Q: The target, a VapC family toxin from an Ectothiorhodospiraceae type II toxin-antitoxin system, is: MSSARRVYLDTGVLISAFRGEDELANRALEVLDDPDVCLVLSEYVRLEVLPKPIFHKNLSEERFLQEVIGVSECIESTREIRDQAFTLACTYYLNTIDALHVSAAIAAKVDEIITLENSTKPMCNVREIVVRSLRDAG

The starting nanobody is: QVQLVESGGGLVQPGGSLRLSCAASRSRFFLYDVGWYRQAPGKERESVASHSFDGIINYADSVKGRFTISRDNAKNTVYLQMNSLKPEDTAVYYCTTSYPFRPELSWGQGTQVTVSS

The predicted pose of the binder on its target:
Amino acid sequence: MSSARRVYLDTGVLISAFRGEDELANRALEVLDDPDVCLVLSEYVRLEVLPKPIFHKNLSEERFLQEVIGVSECIESTREIRDQAFTLACTYYLNTIDALHVSAAIAAKVDEIITLENSTKPMCNVREIVVRSLRDAG
Amino acid sequence: QVQLVESGGGLVQPGGSLRLSCAASRSRFFLYDVGWYRQAPGKERESVASHSFDGIINYADSVKGRFTISRDNAKNTVYLQMNSLKPEDTAVYYCTTSYPFRPELSWGQGTQVTVSS
């Protein structure tokens, strides 16, 4: 059993780390930079973040995202994950992408999901896995 | 909280060469822009060379053609190859890192380079 904490990042965290200039962006960078954190992502994250910089030829953004993805465990989309996402969306009133993120994180057995969503949002009410918002202090 | 440790400084004759190394720890090195600064006695710190996370390299005019910055992300290390050294290159050399697009620098403790006969 690894002593490293396994953390699933939603797409807002990655986008804010690259593009942001505020305290939330700094918190996002600190998570990405922490060598004691095992980063976990999914094909859903990849699909959300890479097409735009590739299409627009934003080479620096593309390279940053590819480096982060490259050091992360990347969860494949499976029927089981998609079926579980449907159940989670029904149970917690999650939008499509949040449900897929939560389902992928559960399947990967991460210690927590880190998000930029307000802690009052439905994603933060999921009971099957720890969800931590960077909008909360510390 | 990156930690930076420089090595490779020393005393060398004019025209000689030195290779500086800087090992980074407690961070994911590939995320950083890296660079070298130097400070001669009684002068302000000045940028010598920089290497962005995405491969853009810049040099101070005074060292172009003589110094080469490189990095090895797998070893969390940045290098400065210094050739054709001049007495004017005498300084404490500092390894630096920063997150891309952020102004704040992290600094090593420095390594002395002395060029004299």

Where do they meet?

A: On a mostly helical surface, including the target's Phe18, Leu29, Leu32, Asp33, Phe64 and Glu67. Nothing here is measured: structures and outcomes alike come from computational prediction. Numbering is sequential along each chain, not by antibody convention.

Q: What do Y32H and R102S do to the starting binder?

A: Its Tyr32 hydrogen-bonds to target Asp33, and its Arg102 to target Asn26 and the Gly20 backbone. Predicted affinity holds steady, so the start remains the current lead. His32 keeps its bond while Ser102 loses contact, suggesting Arg102's bonds are dispensable here.

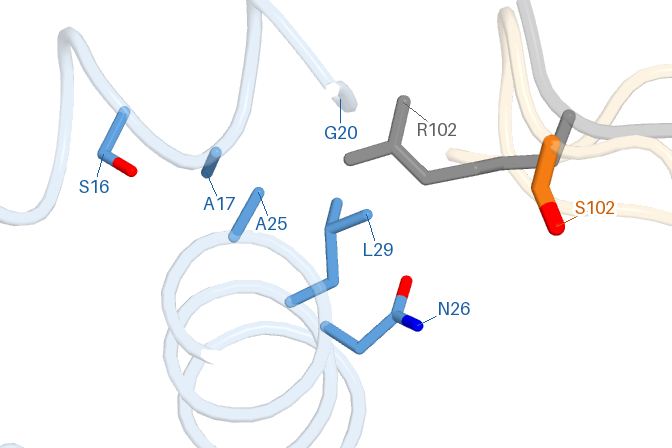
R102S near target Gly20 and Asn26, with the old side chain gray, the new orange and target residues blue. Dashes in these pictures mark polar contacts in a single prediction; the text goes by what most predictions agree on, which may be fewer bonds.

Q: And R26V with R102H?

A: The binder's Arg26 grazes target Asp33 and Pro35; Arg102 bonds as before. The predicted effect is negative. Neither replacement holds a contact, and binder Arg28 loses a backbone bond to Asp33. Since Arg102 seemed dispensable, a disturbed CDR1 may be responsible.

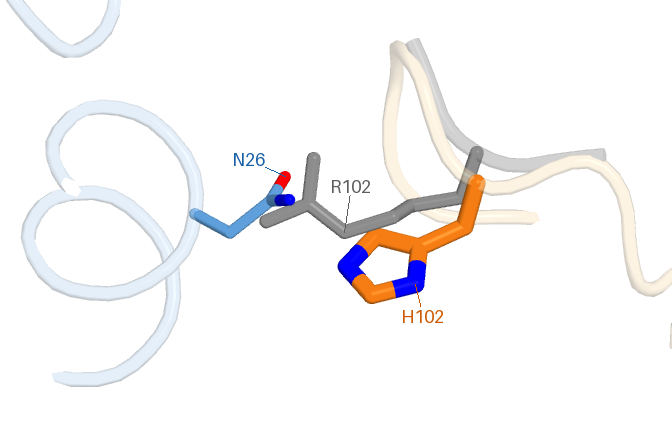
R102H near target Asn26, with the old binder laid onto the new pose.

Q: What about R28K, F30Q and Y32R in CDR1?

A: Arg28 bonds to the target backbone at Leu32, Asp33, Asp34 and Val37. Phe30 lies against target Glu67, Val68 and Val71, and Tyr32 bonds to Asp33. This mutant is predicted to boost binding and becomes the current lead. Lys28 keeps the backbone bonds, Gln30 hydrogen-bonds to Glu67, and Arg32 forms a salt bridge with Asp33. Better pairing with these acids probably helps, though no edit is isolated.

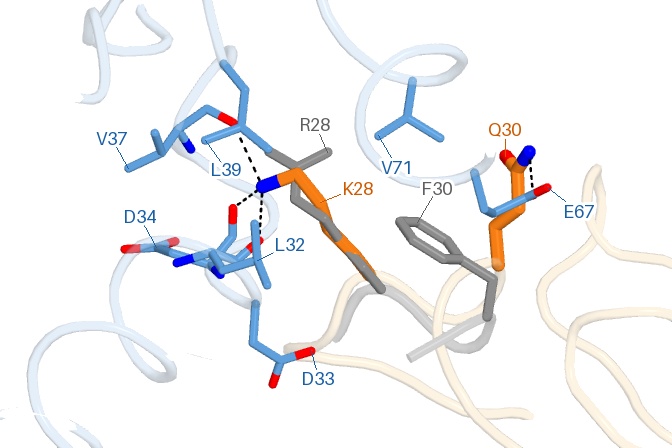
R28K and F30Q beside target Leu32, Asp33, Glu67 and Val71.

Q: S27M, Q30L and Y99V?

A: The binder's Ser27 and Tyr99 bond to target Asp33, and Gln30 to Glu67; Tyr99 also touches target Leu29 and Phe64. Predicted affinity falls. All three hydrogen bonds vanish and Val99 reaches only Leu29, so both acids are probably less well served.

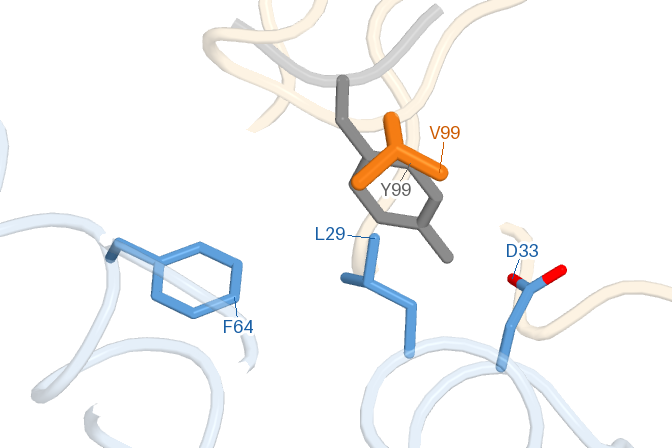
Y99V near target Leu29, Asp33 and Phe64.

Q: How do L31W and R32Y fare?

A: Binder Leu31 nestles against target Leu32, Glu67 and Val68, while Arg32 pairs with Asp33. The mutant is predicted to impair binding severely. No reliable pose emerges; tryptophan may be too bulky, and tyrosine cannot form the salt bridge.

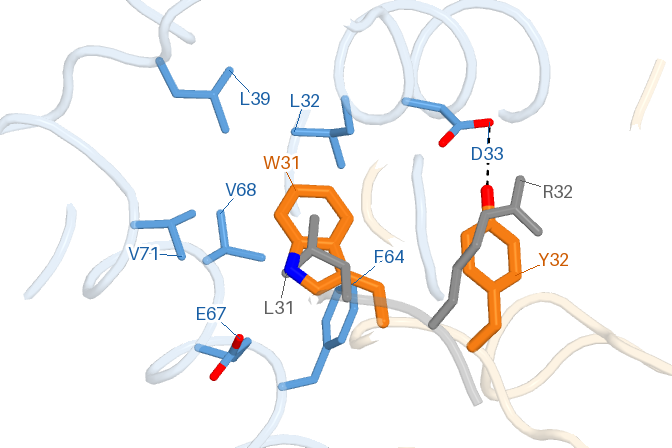
L31W and R32Y near target Leu32, Asp33 and Val68.

Q: S27I with F53G?

A: Ser27 bonds to target Asp33, and Phe53 in CDR2 covers target Arg63, Phe64 and Glu67. These edits are predicted to diminish binding. Ile27 touches Asp33 without bonding, and Gly53 only brushes Glu67. Losing the ring's packing is a likely cost.

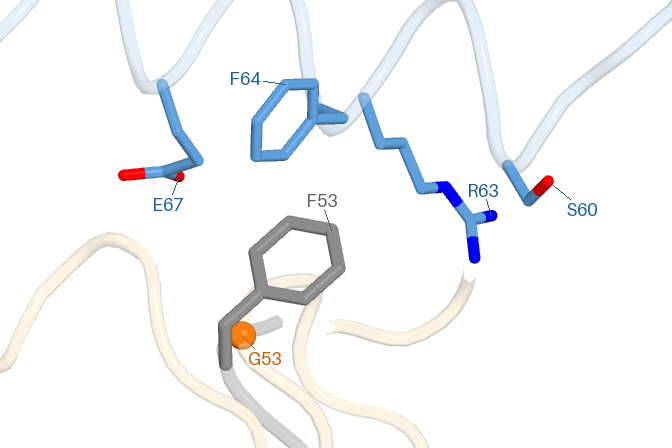
F53G beside target Arg63, Phe64 and Glu67.

Q: What happens with K28R, L31I and F101G?

A: Lys28 grips the target backbone, Leu31 meets target Leu32 and Val68, and Phe101 in CDR3 contacts target Phe18, Leu29 and Phe64. Predicted affinity falls sharply, and the pose is uncertain. Removing one hydrophobic anchor and reshaping another could explain it.

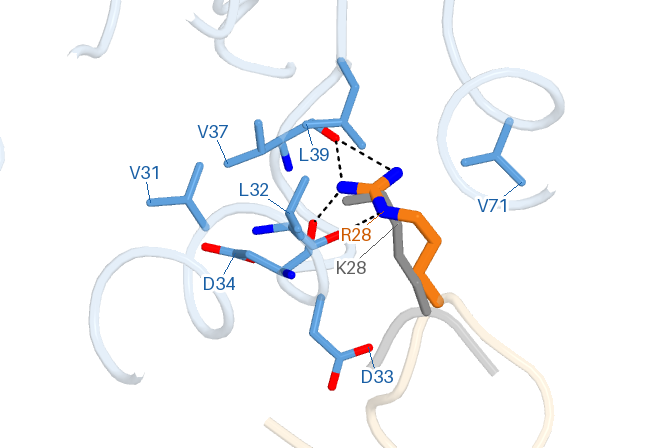
K28R near target Leu32, Asp33, Asp34 and Val37.

Q: And K28R with Y99F?

A: Lys28 holds that same backbone; Tyr99 lies on target Leu29 and Phe64 and bonds to Asp33. The predicted effect is positive, making this the current lead. Arg28 keeps the bonds and adds target Val71, while Phe99 packs as before, so the hydroxyl seems unnecessary. Arginine at 28 is also unlikely to explain the previous mutant's drop.

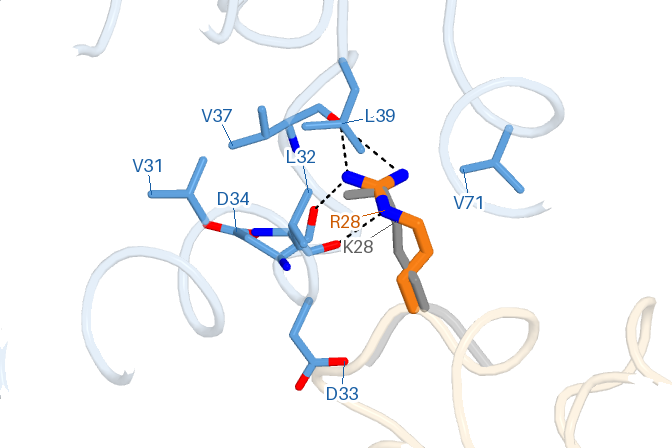
K28R with target Leu32, Asp33, Val37 and Val71.

Q: R28L, R32Y and F53W?

A: The two arginines hold the target's Asp33 region, and Phe53 covers target Arg63, Phe64 and Glu67. The predicted effect is strongly negative. Leu28 makes none of the backbone bonds, Tyr32 hardly reaches Asp33, and Trp53 loses Glu67. Binder Arg26 now pairs with Asp33, apparently too little compensation.

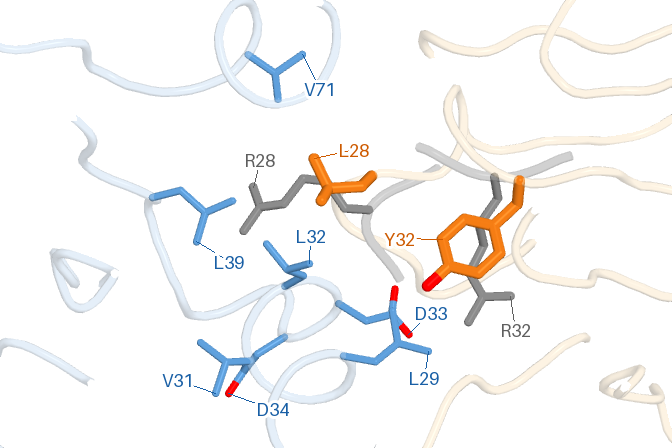
R28L and R32Y near target Leu32, Asp33 and Asp34.

Q: What of S27A, F99Y and F101I?

A: Ser27 now only skims target Asp33 and Pro35. Phe99 touches target Leu29, Asp33 and Phe64, and Phe101 touches Phe18, Ser60 and Phe64. The combination is predicted to impair binding. Both Tyr99 and Ile101 lose Phe64, suggesting that covering this ring matters.

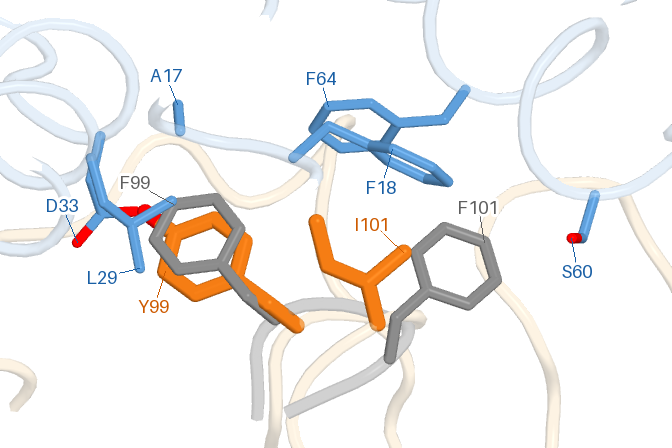
F99Y and F101I near target Phe18, Leu29 and Phe64.

Q: S27N, R32K and P100S?

A: Ser27 is peripheral, Arg32 pairs with target Asp33, and Pro100 rests on target Phe64. Predicted affinity falls steeply. The pose shifts: Lys32 pairs with Glu67 instead, Ser100 bonds to Asp33, and Arg28 loses its hold on Asp33. Positive charge alone may not preserve the geometry, and removing proline may loosen CDR3.

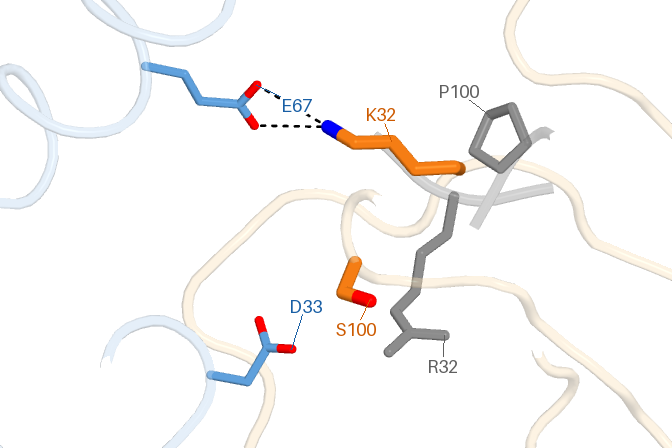
P100S and R32K near target Asp33 and Glu67, with the old binder laid onto the new pose.

Q: How about F53R with F99W?

A: Both phenylalanines touch target Phe64, with Phe53 also on Arg63 and Glu67, and Phe99 on Leu29 and Asp33. The pair is predicted to diminish binding greatly. Arg53 makes only glancing contacts, and Trp99 and Pro100 lose Phe64, probably leaving it poorly covered.

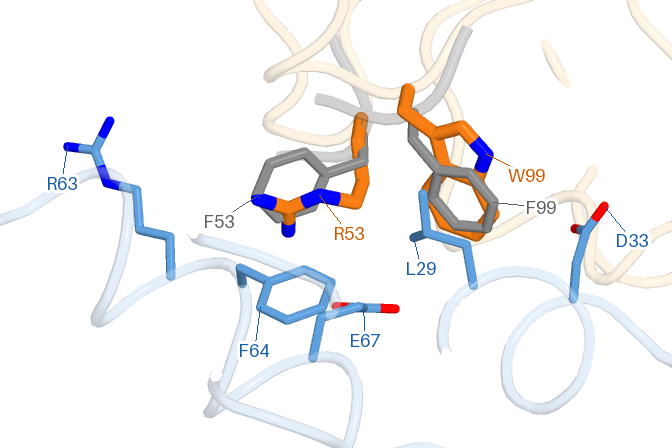
F53R and F99W around target Leu29, Arg63 and Phe64.

Q: L31V with F53Y?

A: Leu31 sits against target Leu32, Glu67 and Val68, and Phe53 against Arg63, Phe64 and Glu67. The predicted effect is heavily negative, with no trustworthy pose. Valine may be too short, though the added hydroxyl could also contribute.

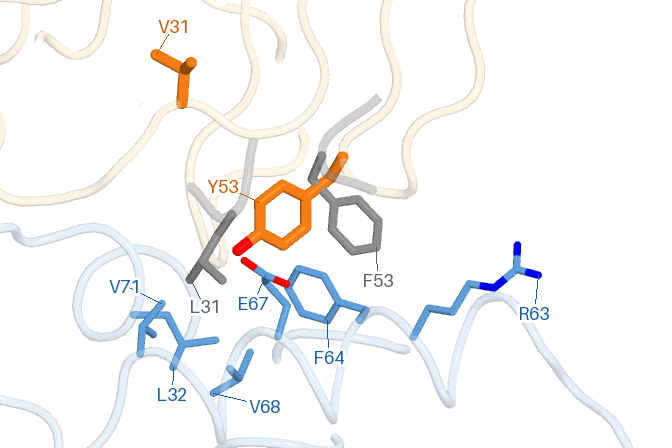
F53Y and L31V near target Leu32, Phe64 and Val68, with the mutant laid onto the earlier design's pose.

Q: And F53Y with F99K?

A: Phe53 lies as just described, and Phe99 touches target Leu29, Asp33 and Phe64. This pair is predicted to improve binding and becomes the current lead. Tyr53 keeps Phe64 and Glu67, while binder Leu31 gains Val71 and Asp54 gains Arg63. Lys99 touches only Asp33; its charge may suit that acid and offset the lost packing, though no salt bridge appears. Tyrosine's tolerance here points to L31V in the previous mutant.

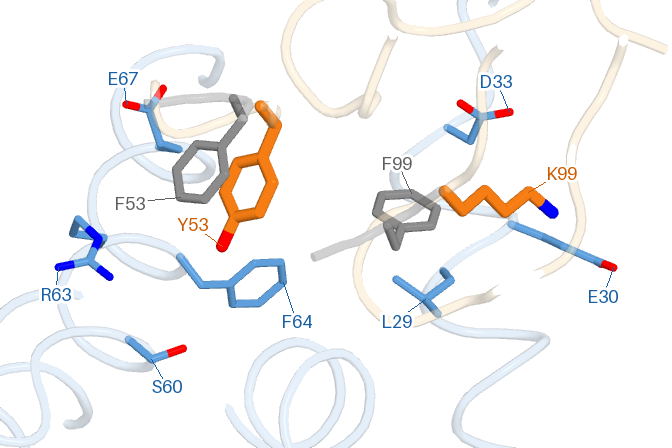
F53Y and F99K near target Asp33, Phe64 and Glu67.

Q: R26F, Y53D and R102S?

A: Arg26 grazes target Pro35, Tyr53 covers Phe64 and Glu67, and Arg102 bonds to Asn26 and touches Leu29. Predicted affinity falls a long way, without a dependable pose. R102S was tolerated earlier, so a likelier cause is aspartate replacing a ring beside acidic Glu67.

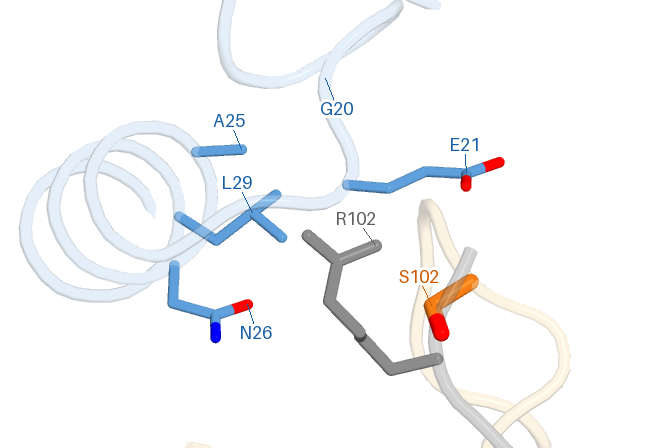
R102S near target Asn26 and Leu29.

Q: L31D with Y53N?

A: Leu31 contacts target Leu32, Glu67, Val68 and Val71, and Tyr53 contacts Phe64 and Glu67. The mutant is predicted to impair binding drastically, and its placement is unclear. Small polar side chains probably suit this largely greasy surface poorly, especially an acid near Glu67.

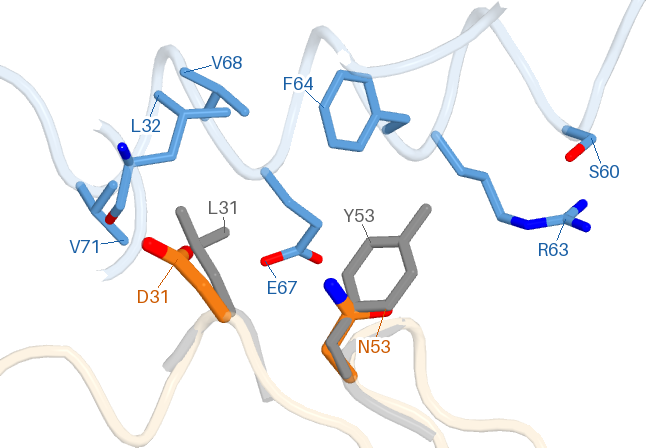
L31D and Y53N near target Leu32, Phe64 and Glu67, with the mutant laid onto the earlier design's pose.

Q: S27L with F101Y?

A: Ser27 skims target Asp33 and Pro35, and Phe101 touches target Phe18 and Phe64. The predicted effect is negative. Leu27 stays peripheral, while Tyr101 trades Phe64 for Arg19 and Arg102 loses its Asn26 bond. The hydroxyl may pull the ring out of place.

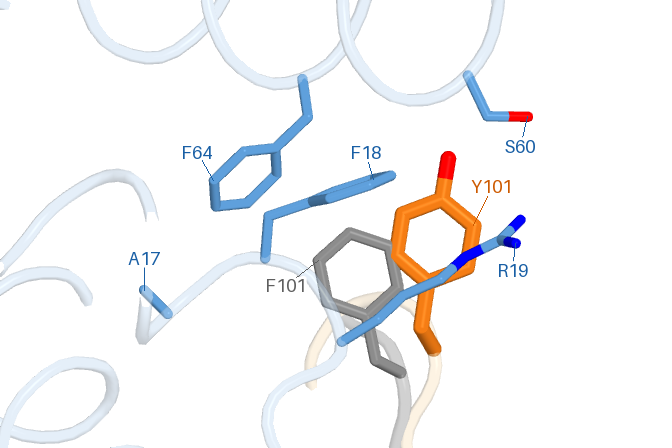
F101Y near target Phe18, Arg19 and Phe64.

Q: Which design comes out best overall?

A: The current lead, carrying F30Q, Y32R, F53Y and Y99K, with Arg28 restored. It is predicted to bind far better than the start, with a confidently modelled interface: QVQLVESGGGLVQPGGSLRLSCAASRSRFQLRDVGWYRQAPGKERESVASHSYDGIINYADSVKGRFTISRDNAKNTVYLQMNSLKPEDTAVYYCTTSKPFRPELSWGQGTQVTVSS

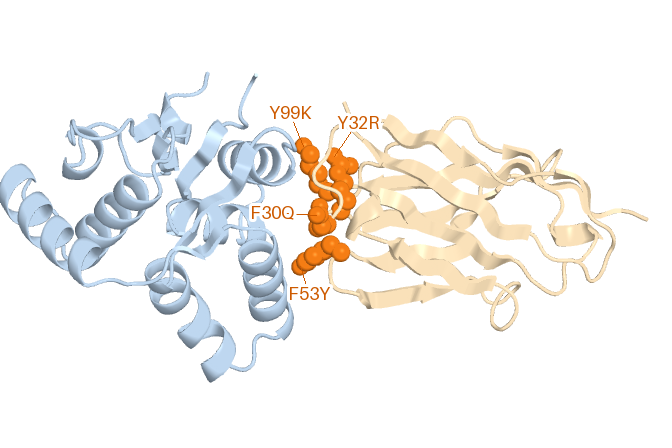
The final complex, target pale blue and binder pale orange, with side chains that differ from the start as orange spheres.

Q: What does this target want from a binder?

A: The predictions favor positive side chains around target Asp33: arginine or lysine at binder position 28 to bond the backbone, arginine at 32 for the salt bridge, and lysine at 99, where phenylalanine also serves. Beside these, they favor Leu31 against target Leu32 and Val68, tyrosine or phenylalanine at 53 over Phe64 and Glu67, and Phe101 against Phe18 and Phe64. Binder Gln30, Asp54 and Arg102 add supporting contacts, though Arg102 looks replaceable.

They disfavor replacing Leu31 or Phe101, putting small or charged residues at 53, and putting a hydrophobic residue at 28. Because every mutant combines edits, these single-position preferences remain inferences.